# Mutating a nanobody against a Chitinophaga LytTR domain

Target, a LytTR family DNA-binding domain-containing protein from an unclassified Chitinophaga (possibly one domain of the full protein): MNDILFVEAMENYAAIHVPDRKIITHLTLKMLQEHLPATSFVQPHKSYLVAIDKINSIEGNTLYVGAFQIPVSKYQKEETLQRILHNRFLKR

Starting nanobody (VHH): QVQLQESGGGLVQAGGSLRLSCAASGSSISNYIAGWYRQAPGKQREFVAISLLDVSRYAGSVKGRFTISRDNAKNTVYLQMNSLEPEDTAVYYCNVLMNGRDYWGQGTQVTVSA

A model of the two together, with the target as the first chain:
Amino acid sequence: MNDILFVEAMENYAAIHVPDRKIITHLTLKMLQEHLPATSFVQPHKSYLVAIDKINSIEGNTLYVGAFQIPVSKYQKEETLQRILHNRFLKR
Amino acid sequence: QVQLQESGGGLVQAGGSLRLSCAASGSSISNYIAGWYRQAPGKQREFVAISLLDVSRYAGSVKGRFTISRDNAKNTVYLQMNSLEPEDTAVYYCNVLMNGRDYWGQGTQVTVSA
Repeated sequence: MNDILFVEAMENYAAIHVPDRKIITHLTLKMLQEHLPATSFVQPHKSYLVAIDKINSIEGNTLYVGAFQIPVSKYQKEETLQRILHNRFLKR
Repeated sequence: QVQLQESGGGLVQAGGSLRLSCAASGSSISNYIAGWYRQAPGKQREFVAISLLDVSRYAGSVKGRFTISRDNAKNTVYLQMNSLEPEDTAVYYCNVLMNGRDYWGQGTQVTVSA
């Protein structure tokens, strides 16, 4: 679990992205959250769950996670940024 | 990598104001978490304020009195400190989190006299 970069929900499955590969599962994002630390992940878009510690930067409505670009819905943007800052505040 | 240089500290009477600046060089900081921390003598370093884009968070003891802001054209982060109290006396440090690493300035002394 510590290696997870982000999870992407697809039409019929989820892809768990770790360094150098991905793991395909039929679990939903909601079900996967039961196995992930609640304070370490953020959901910037309905289709994505992202490890906060793996976010390199943000520009506009895009999170950069390694070589991946993850969308941030504009409806969720402020909450997403607050979650990212709250995580960094707790980890000081 | 980035180098950070704080300025704007000094001696001020209680109730006064100061504006701290943190100029960054080497890399743009506009897309990264940047913030201010402080350390009083004999105490642990404590969080003051952090920002990411247009969102900010503050320590409870400074909320309403301090404002973090950025000027991306100057690659600079500011801390406007109003209604200063003697308890605000500390060395203030700028911090930027880039690619999993914390970068720190050398600090600027703020002294608030009664």

All structures and binding outcomes here were predicted in silico, and none was measured. Residues are numbered sequentially along each chain, without an antibody numbering scheme.

The site on the target had two parts. One was a strand running from N56 to E59, with Y64 nearby. The other was a helical stretch from K77 to F89, which offered the nonpolar side chains of L81, I84, L85 and F89 among the polar Q82, H86 and R88.

In the starting model, the nanobody's CDR1 lay along the strand and its CDR2 covered the helical surface. CDR3 reached target N56 and R88, while framework residues Y37 and F47 met the far end of the site around target F89 and R92. A script chose the mutations. Each mutant was built on and compared with the reference, the best design up to that point.

## Mutant 1: I50Y+L52E

Predicted affinity decreased with this pair of CDR2 mutations. In the reference, binder I50 rested against target L85, and binder L52 sat among target I58, L81, I84 and L85. The mutant could not be placed reliably on the target, so its contacts were unknown. A glutamate in that nonpolar patch would have to shed water with no countercharge to compensate, which makes L52E a plausible cause, although the mutations were not separated. The starting design remained the reference.

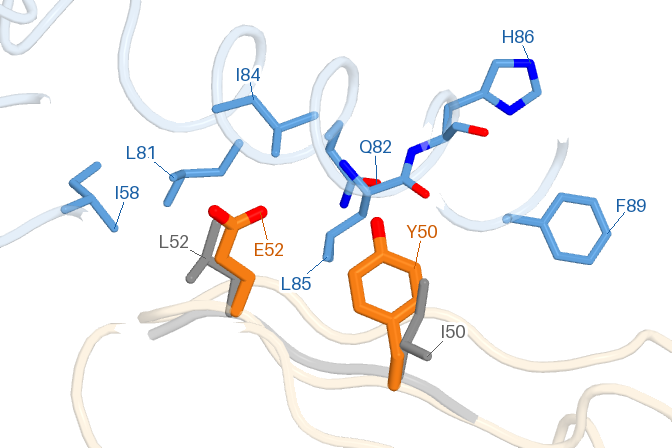
L52E and I50Y laid onto the earlier design's pose near target I58, L81, I84, L85 and F89, with old side chains in gray, new ones in orange and target residues in blue. Throughout, dashed lines are the polar contacts of just the one model drawn; the text counts only contacts that most of the models share.

## Mutant 2: I33F

Replacing I33 in CDR1 with phenylalanine lowered predicted affinity. The isoleucine had fitted against target L85 and R88, whereas the mutant gave no dependable model of the complex. Both side chains are hydrophobic, so shape is the likelier explanation: a rigid ring may not fit the space that suited a compact, branched residue. I33 was retained.

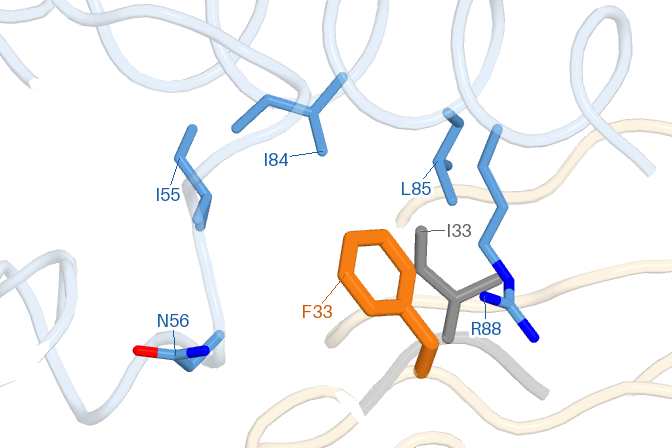
I33F beside target I84, L85 and R88.

## Mutant 3: L97W

Predicted affinity was essentially unchanged by L97W in CDR3. The leucine had touched target R88, and the tryptophan kept that contact while extending to target D53. The position evidently had room for a large ring, but the added surface, against a charged residue, seemed to bring no net benefit. The mutation was not carried forward.

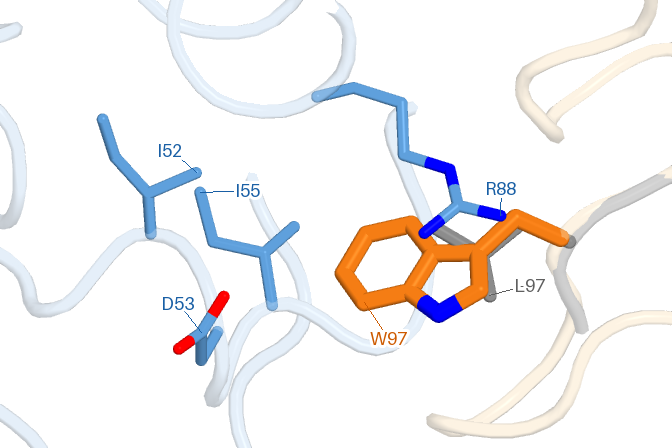
L97W with target I52, D53, I55 and R88.

## Mutant 4: S56A+R57S

These neighboring CDR2 mutations together decreased predicted affinity. Binder S56 had only grazed target Q82 and L85, while binder R57 lay against L85. No trustworthy pose emerged for the mutant. Shortening arginine to serine removes a long aliphatic stem that can cover a leucine, so R57S looked the more disruptive change, though this mutant could not establish that. Both were discarded.

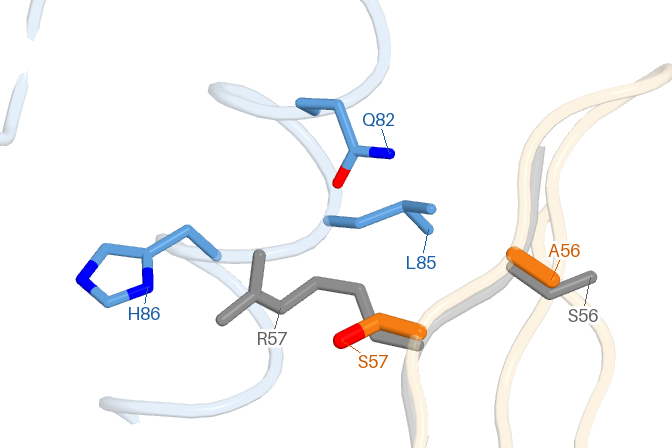
S56A and R57S opposite target Q82, L85 and H86.

## Mutant 5: V55A

Trimming binder V55 in CDR2 to alanine increased predicted affinity. The valine had contacted target L81, Q82 and L85, and the alanine touched only L81. Elsewhere, binder I50 gained a contact with target R88.

Lost contacts do not readily explain an improvement. One possibility is that the branched valine was crowded against the helix, and that a lone methyl group let CDR2 settle more comfortably. This mutant became the reference.

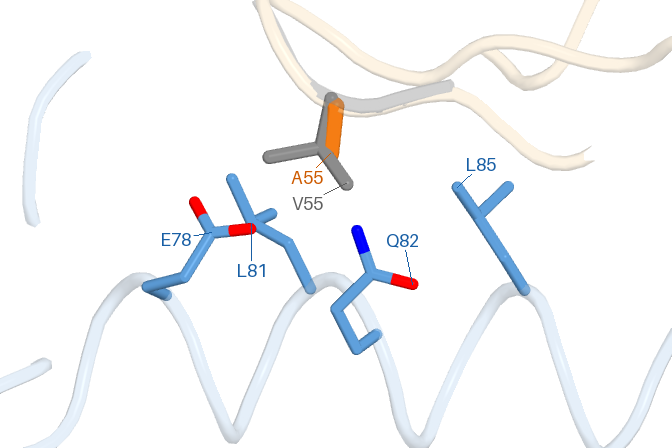
V55A facing target E78, L81, Q82 and L85.

## Mutant 6: N31R

Predicted affinity rose when N31 in CDR1 became arginine. The asparagine had lain against target I58 and E59, with a main-chain hydrogen bond to the backbone of I58. Arginine preserved all of this, added contact with target S57 and formed a salt bridge with E59. Its long, positively charged side chain appeared well suited to a strand that presents an acidic residue. N31R joined V55A in the reference.

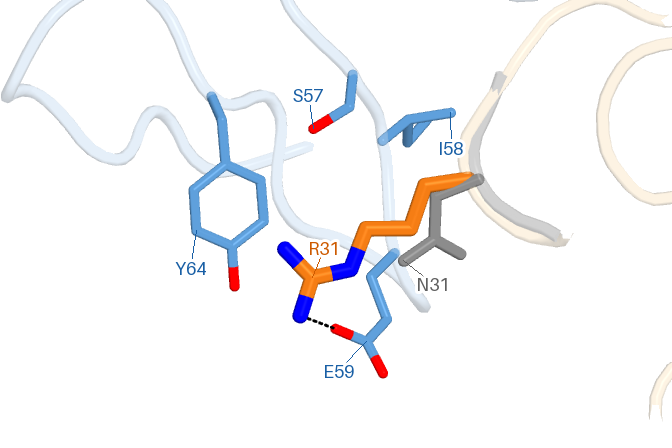
N31R along target S57, I58 and E59, with Y64 nearby.

## Mutant 7: L52A+D102G

This combination brought a large decrease in predicted affinity. In the reference, L52 of CDR2 filled the patch formed by target I58, L81, I84 and L85, and D102 of CDR3 made a salt bridge with target R88. The mutant's position on the target was too uncertain to interpret.

Alanine would leave much of the patch unfilled, and glycine would remove the charge pair and loosen the loop. Either could account for the loss. Both residues stayed as they were.

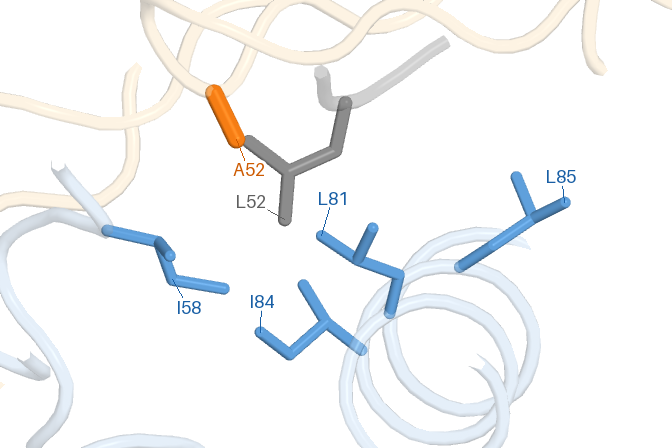
L52A among target I58, L81, I84 and L85.

## Mutant 8: R31K

Exchanging binder R31 for lysine reduced predicted affinity. Lysine still touched target S57 and E59 and kept the backbone hydrogen bond to I58, but its other contact with I58 and the salt bridge to E59 were gone. Positive charge alone therefore seemed insufficient in this background. Arginine's longer reach and flat guanidinium group may fit the strand better. R31 was kept.

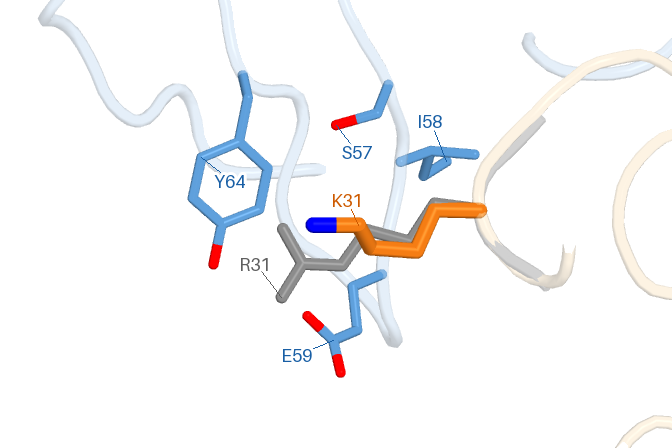
R31K near target S57, I58, E59 and Y64.

## Mutant 9: S56A

On its own, S56A left predicted affinity about level. Binder S56 now made a hydrogen bond to target Q82 that involved the backbone, whereas the alanine only brushed Q82 and L85. That bond apparently contributed little. The result also pointed toward R57S as the problem in mutant 4, although the background had since changed. The reference kept its serine.

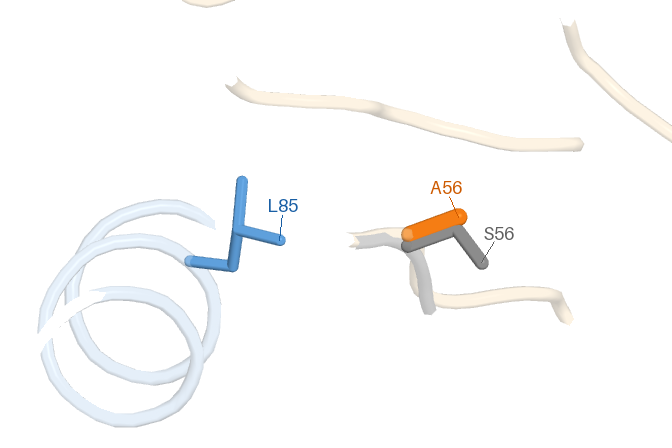
S56A next to target L85.

## Mutant 10: I50Y+R57Y

Two tyrosines in CDR2 produced a large increase in predicted affinity. Binder I50 had contacted target L85 and R88, and Y50 lay against R88 and F89 instead. Binder R57 had touched target L85 and H86, with a hydrogen bond to the histidine. Y57 gave up that bond, kept both contacts and also reached F89.

Both rings thus met target F89, and better coverage of this aromatic side chain is a reasonable explanation, though neither mutation was tested alone. The presence of I50Y here also strengthened the suspicion that L52E had harmed mutant 1. Both tyrosines entered the reference.

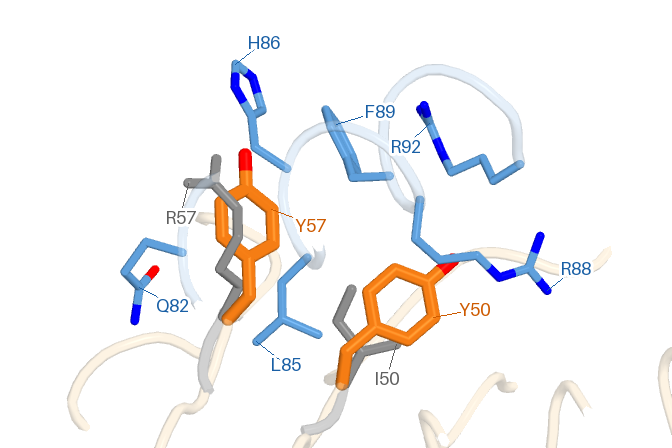
I50Y and R57Y around target L85, H86, R88 and F89.

## Mutant 11: Y32T

Predicted affinity fell sharply with Y32T in CDR1. The tyrosine's only contact in the reference was with target S57, and threonine had no persistent contact at all. The effect spread to binder R31, which lost its contacts with target S57 and I58, including the backbone hydrogen bond. This suggested that the ring helps hold CDR1 against the strand and matters more than its small footprint implies. Y32 was retained.

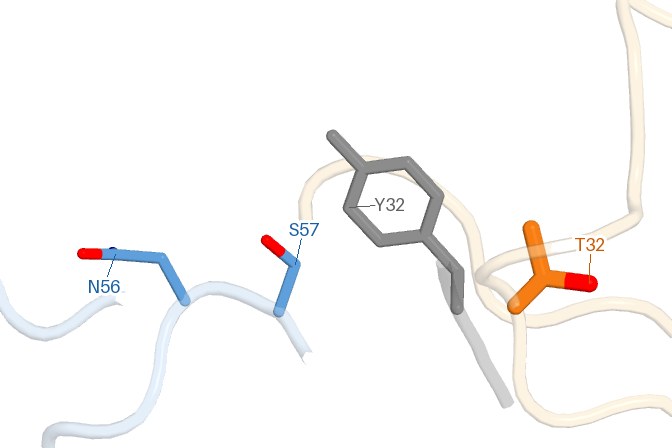
Y32T beside target N56 and S57.

## Mutant 12: I33F

In the current background, I33F caused a large drop in predicted affinity. Binder I33 still sat against target L85 and R88, and with phenylalanine the complex again could not be modelled with confidence. The mutations accepted since mutant 2 had not made the ring tolerable, consistent with a tight space at this position. The reference was unchanged.

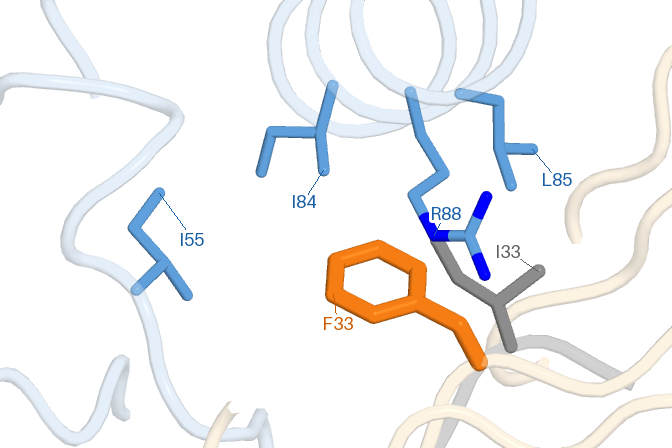
I33F close to target I55, I84, L85 and R88.

## Mutant 13: R31K+Y57M

Predicted affinity held roughly steady with these mutations in CDR1 and CDR2. Binder K31 lost arginine's salt bridge to target E59 and its contact with Y64, but still lay along S57, I58 and E59 with the backbone hydrogen bond intact. Binder M57 covered target L85 and F89 but no longer reached H86. Framework residue Y37 gained a hydrogen bond to target R88.

Since R31K alone had been unfavorable in mutant 8, the salt bridge could not be regarded as essential in every background. The fuller contact with I58, the new Y37 bond or the methionine may have compensated. Neither mutation was adopted.

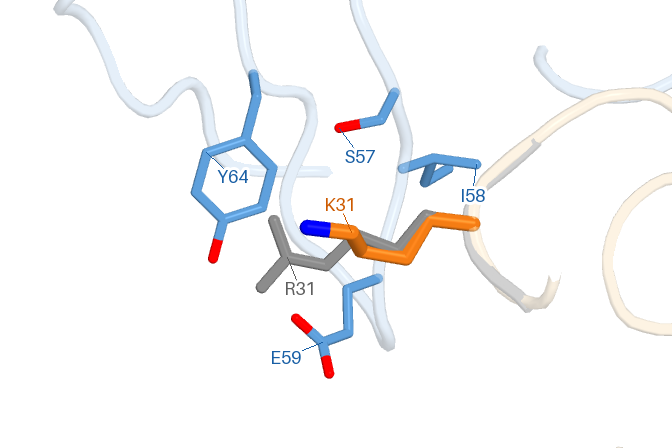
R31K against target S57, I58, E59 and Y64.

## Mutant 14: Y57F

Removing the hydroxyl from binder Y57 made no appreciable difference to predicted affinity. Phenylalanine contacted target L85, H86 and F89, just as tyrosine had. Together with the methionine in mutant 13, this suggested that the position mainly supplies nonpolar bulk over L85 and F89. The reference kept Y57.

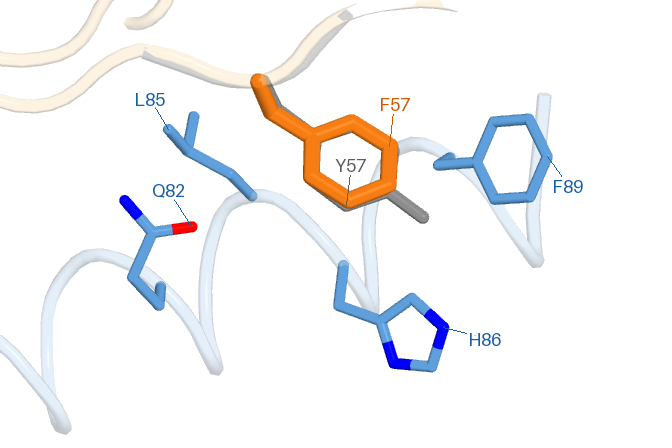
Y57F over target L85, H86 and F89.

## Mutant 15: Y32G

A large decrease in predicted affinity followed the change of binder Y32 to glycine. The contact with target S57 disappeared, and in CDR2, binder Y57 lost touch with target H86. As with threonine, removing the ring disturbed contacts beyond position 32, which supports a role in steadying the bound nanobody. Glycine's flexibility may have added to the cost. The mutation was dropped.

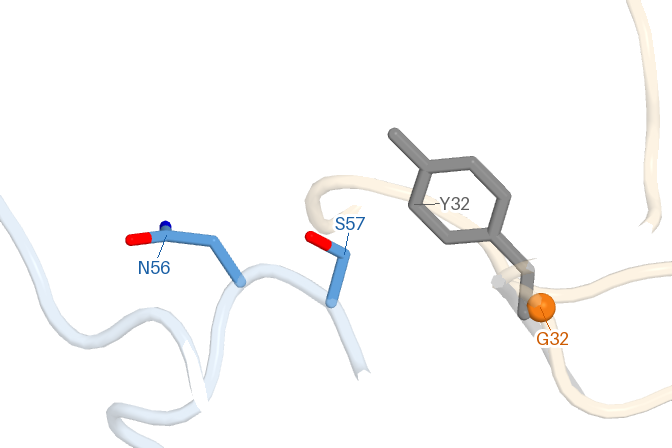
Y32G opposite target N56 and S57.

## Mutant 16: S56A

Predicted affinity stayed about the same when S56A was made in the tyrosine-bearing reference. This time both serine and alanine at binder position 56 formed the backbone hydrogen bond to target Q82. In agreement with mutant 9, the serine hydroxyl appeared dispensable. The reference was left as it stood.

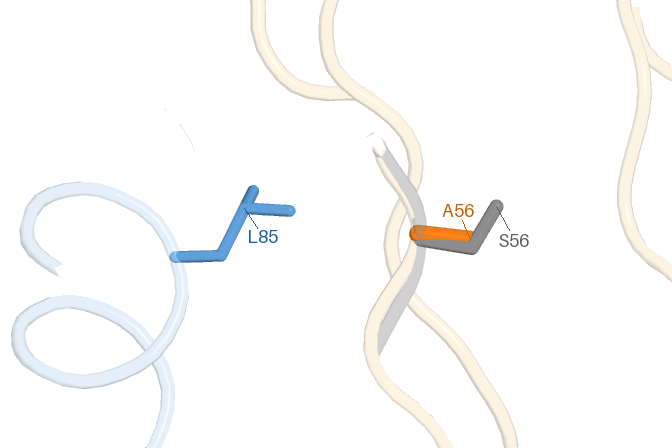
S56A in the vicinity of target L85.

## The final design

The best design was mutant 10, carrying N31R+I50Y+V55A+R57Y. Its predicted affinity was far higher than that of the starting nanobody, and its interface was modelled with confidence.

Final sequence: QVQLQESGGGLVQAGGSLRLSCAASGSSISRYIAGWYRQAPGKQREFVAYSLLDASYYAGSVKGRFTISRDNAKNTVYLQMNSLEPEDTAVYYCNVLMNGRDYWGQGTQVTVSA

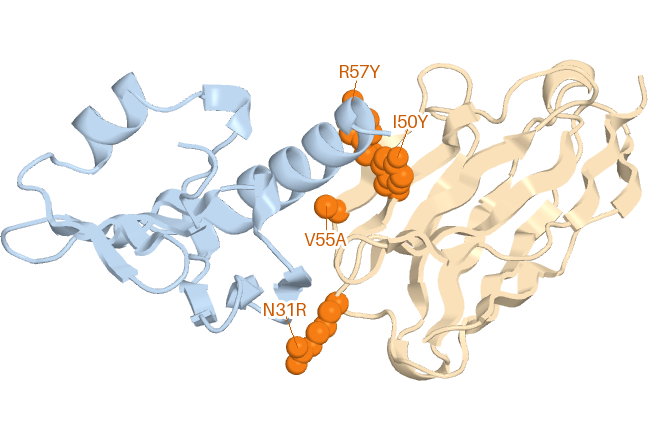
The whole final complex, with the target in pale blue, the binder in pale orange and the side chains that differ from the start as orange spheres.

## What this target wants from a binder

On the helical surface, the predictions favored nonpolar cover of the right size. Binder L52, flanked by L53, occupied the patch around target I58, L81, I84 and L85. Making position 52 charged or small looked unfavorable, although both tests included a second mutation. Position 33 favored isoleucine over phenylalanine, and position 55 favored alanine over valine. Around target F89, the preferred arrangement was Y50 together with a bulky residue at binder position 57, where tyrosine and phenylalanine were comparable and methionine was tolerated alongside R31K.

Along the strand, the predictions favored arginine at binder position 31, paired with target E59 and hydrogen-bonded through its backbone to I58. Lysine was a less dependable substitute. Binder Y32 was worth keeping despite its modest contact, since both smaller replacements were heavily penalized.

The salt bridge from binder D102 to target R88 is prudent to preserve, though its contribution was never isolated. Alanine at binder position 56 and tryptophan at 97 were tolerated without predicted gain. The changes to avoid were a bulky ring at 33, loss of the ring at 32 and, less certainly, a charged or shortened side chain at 52 or serine at 57.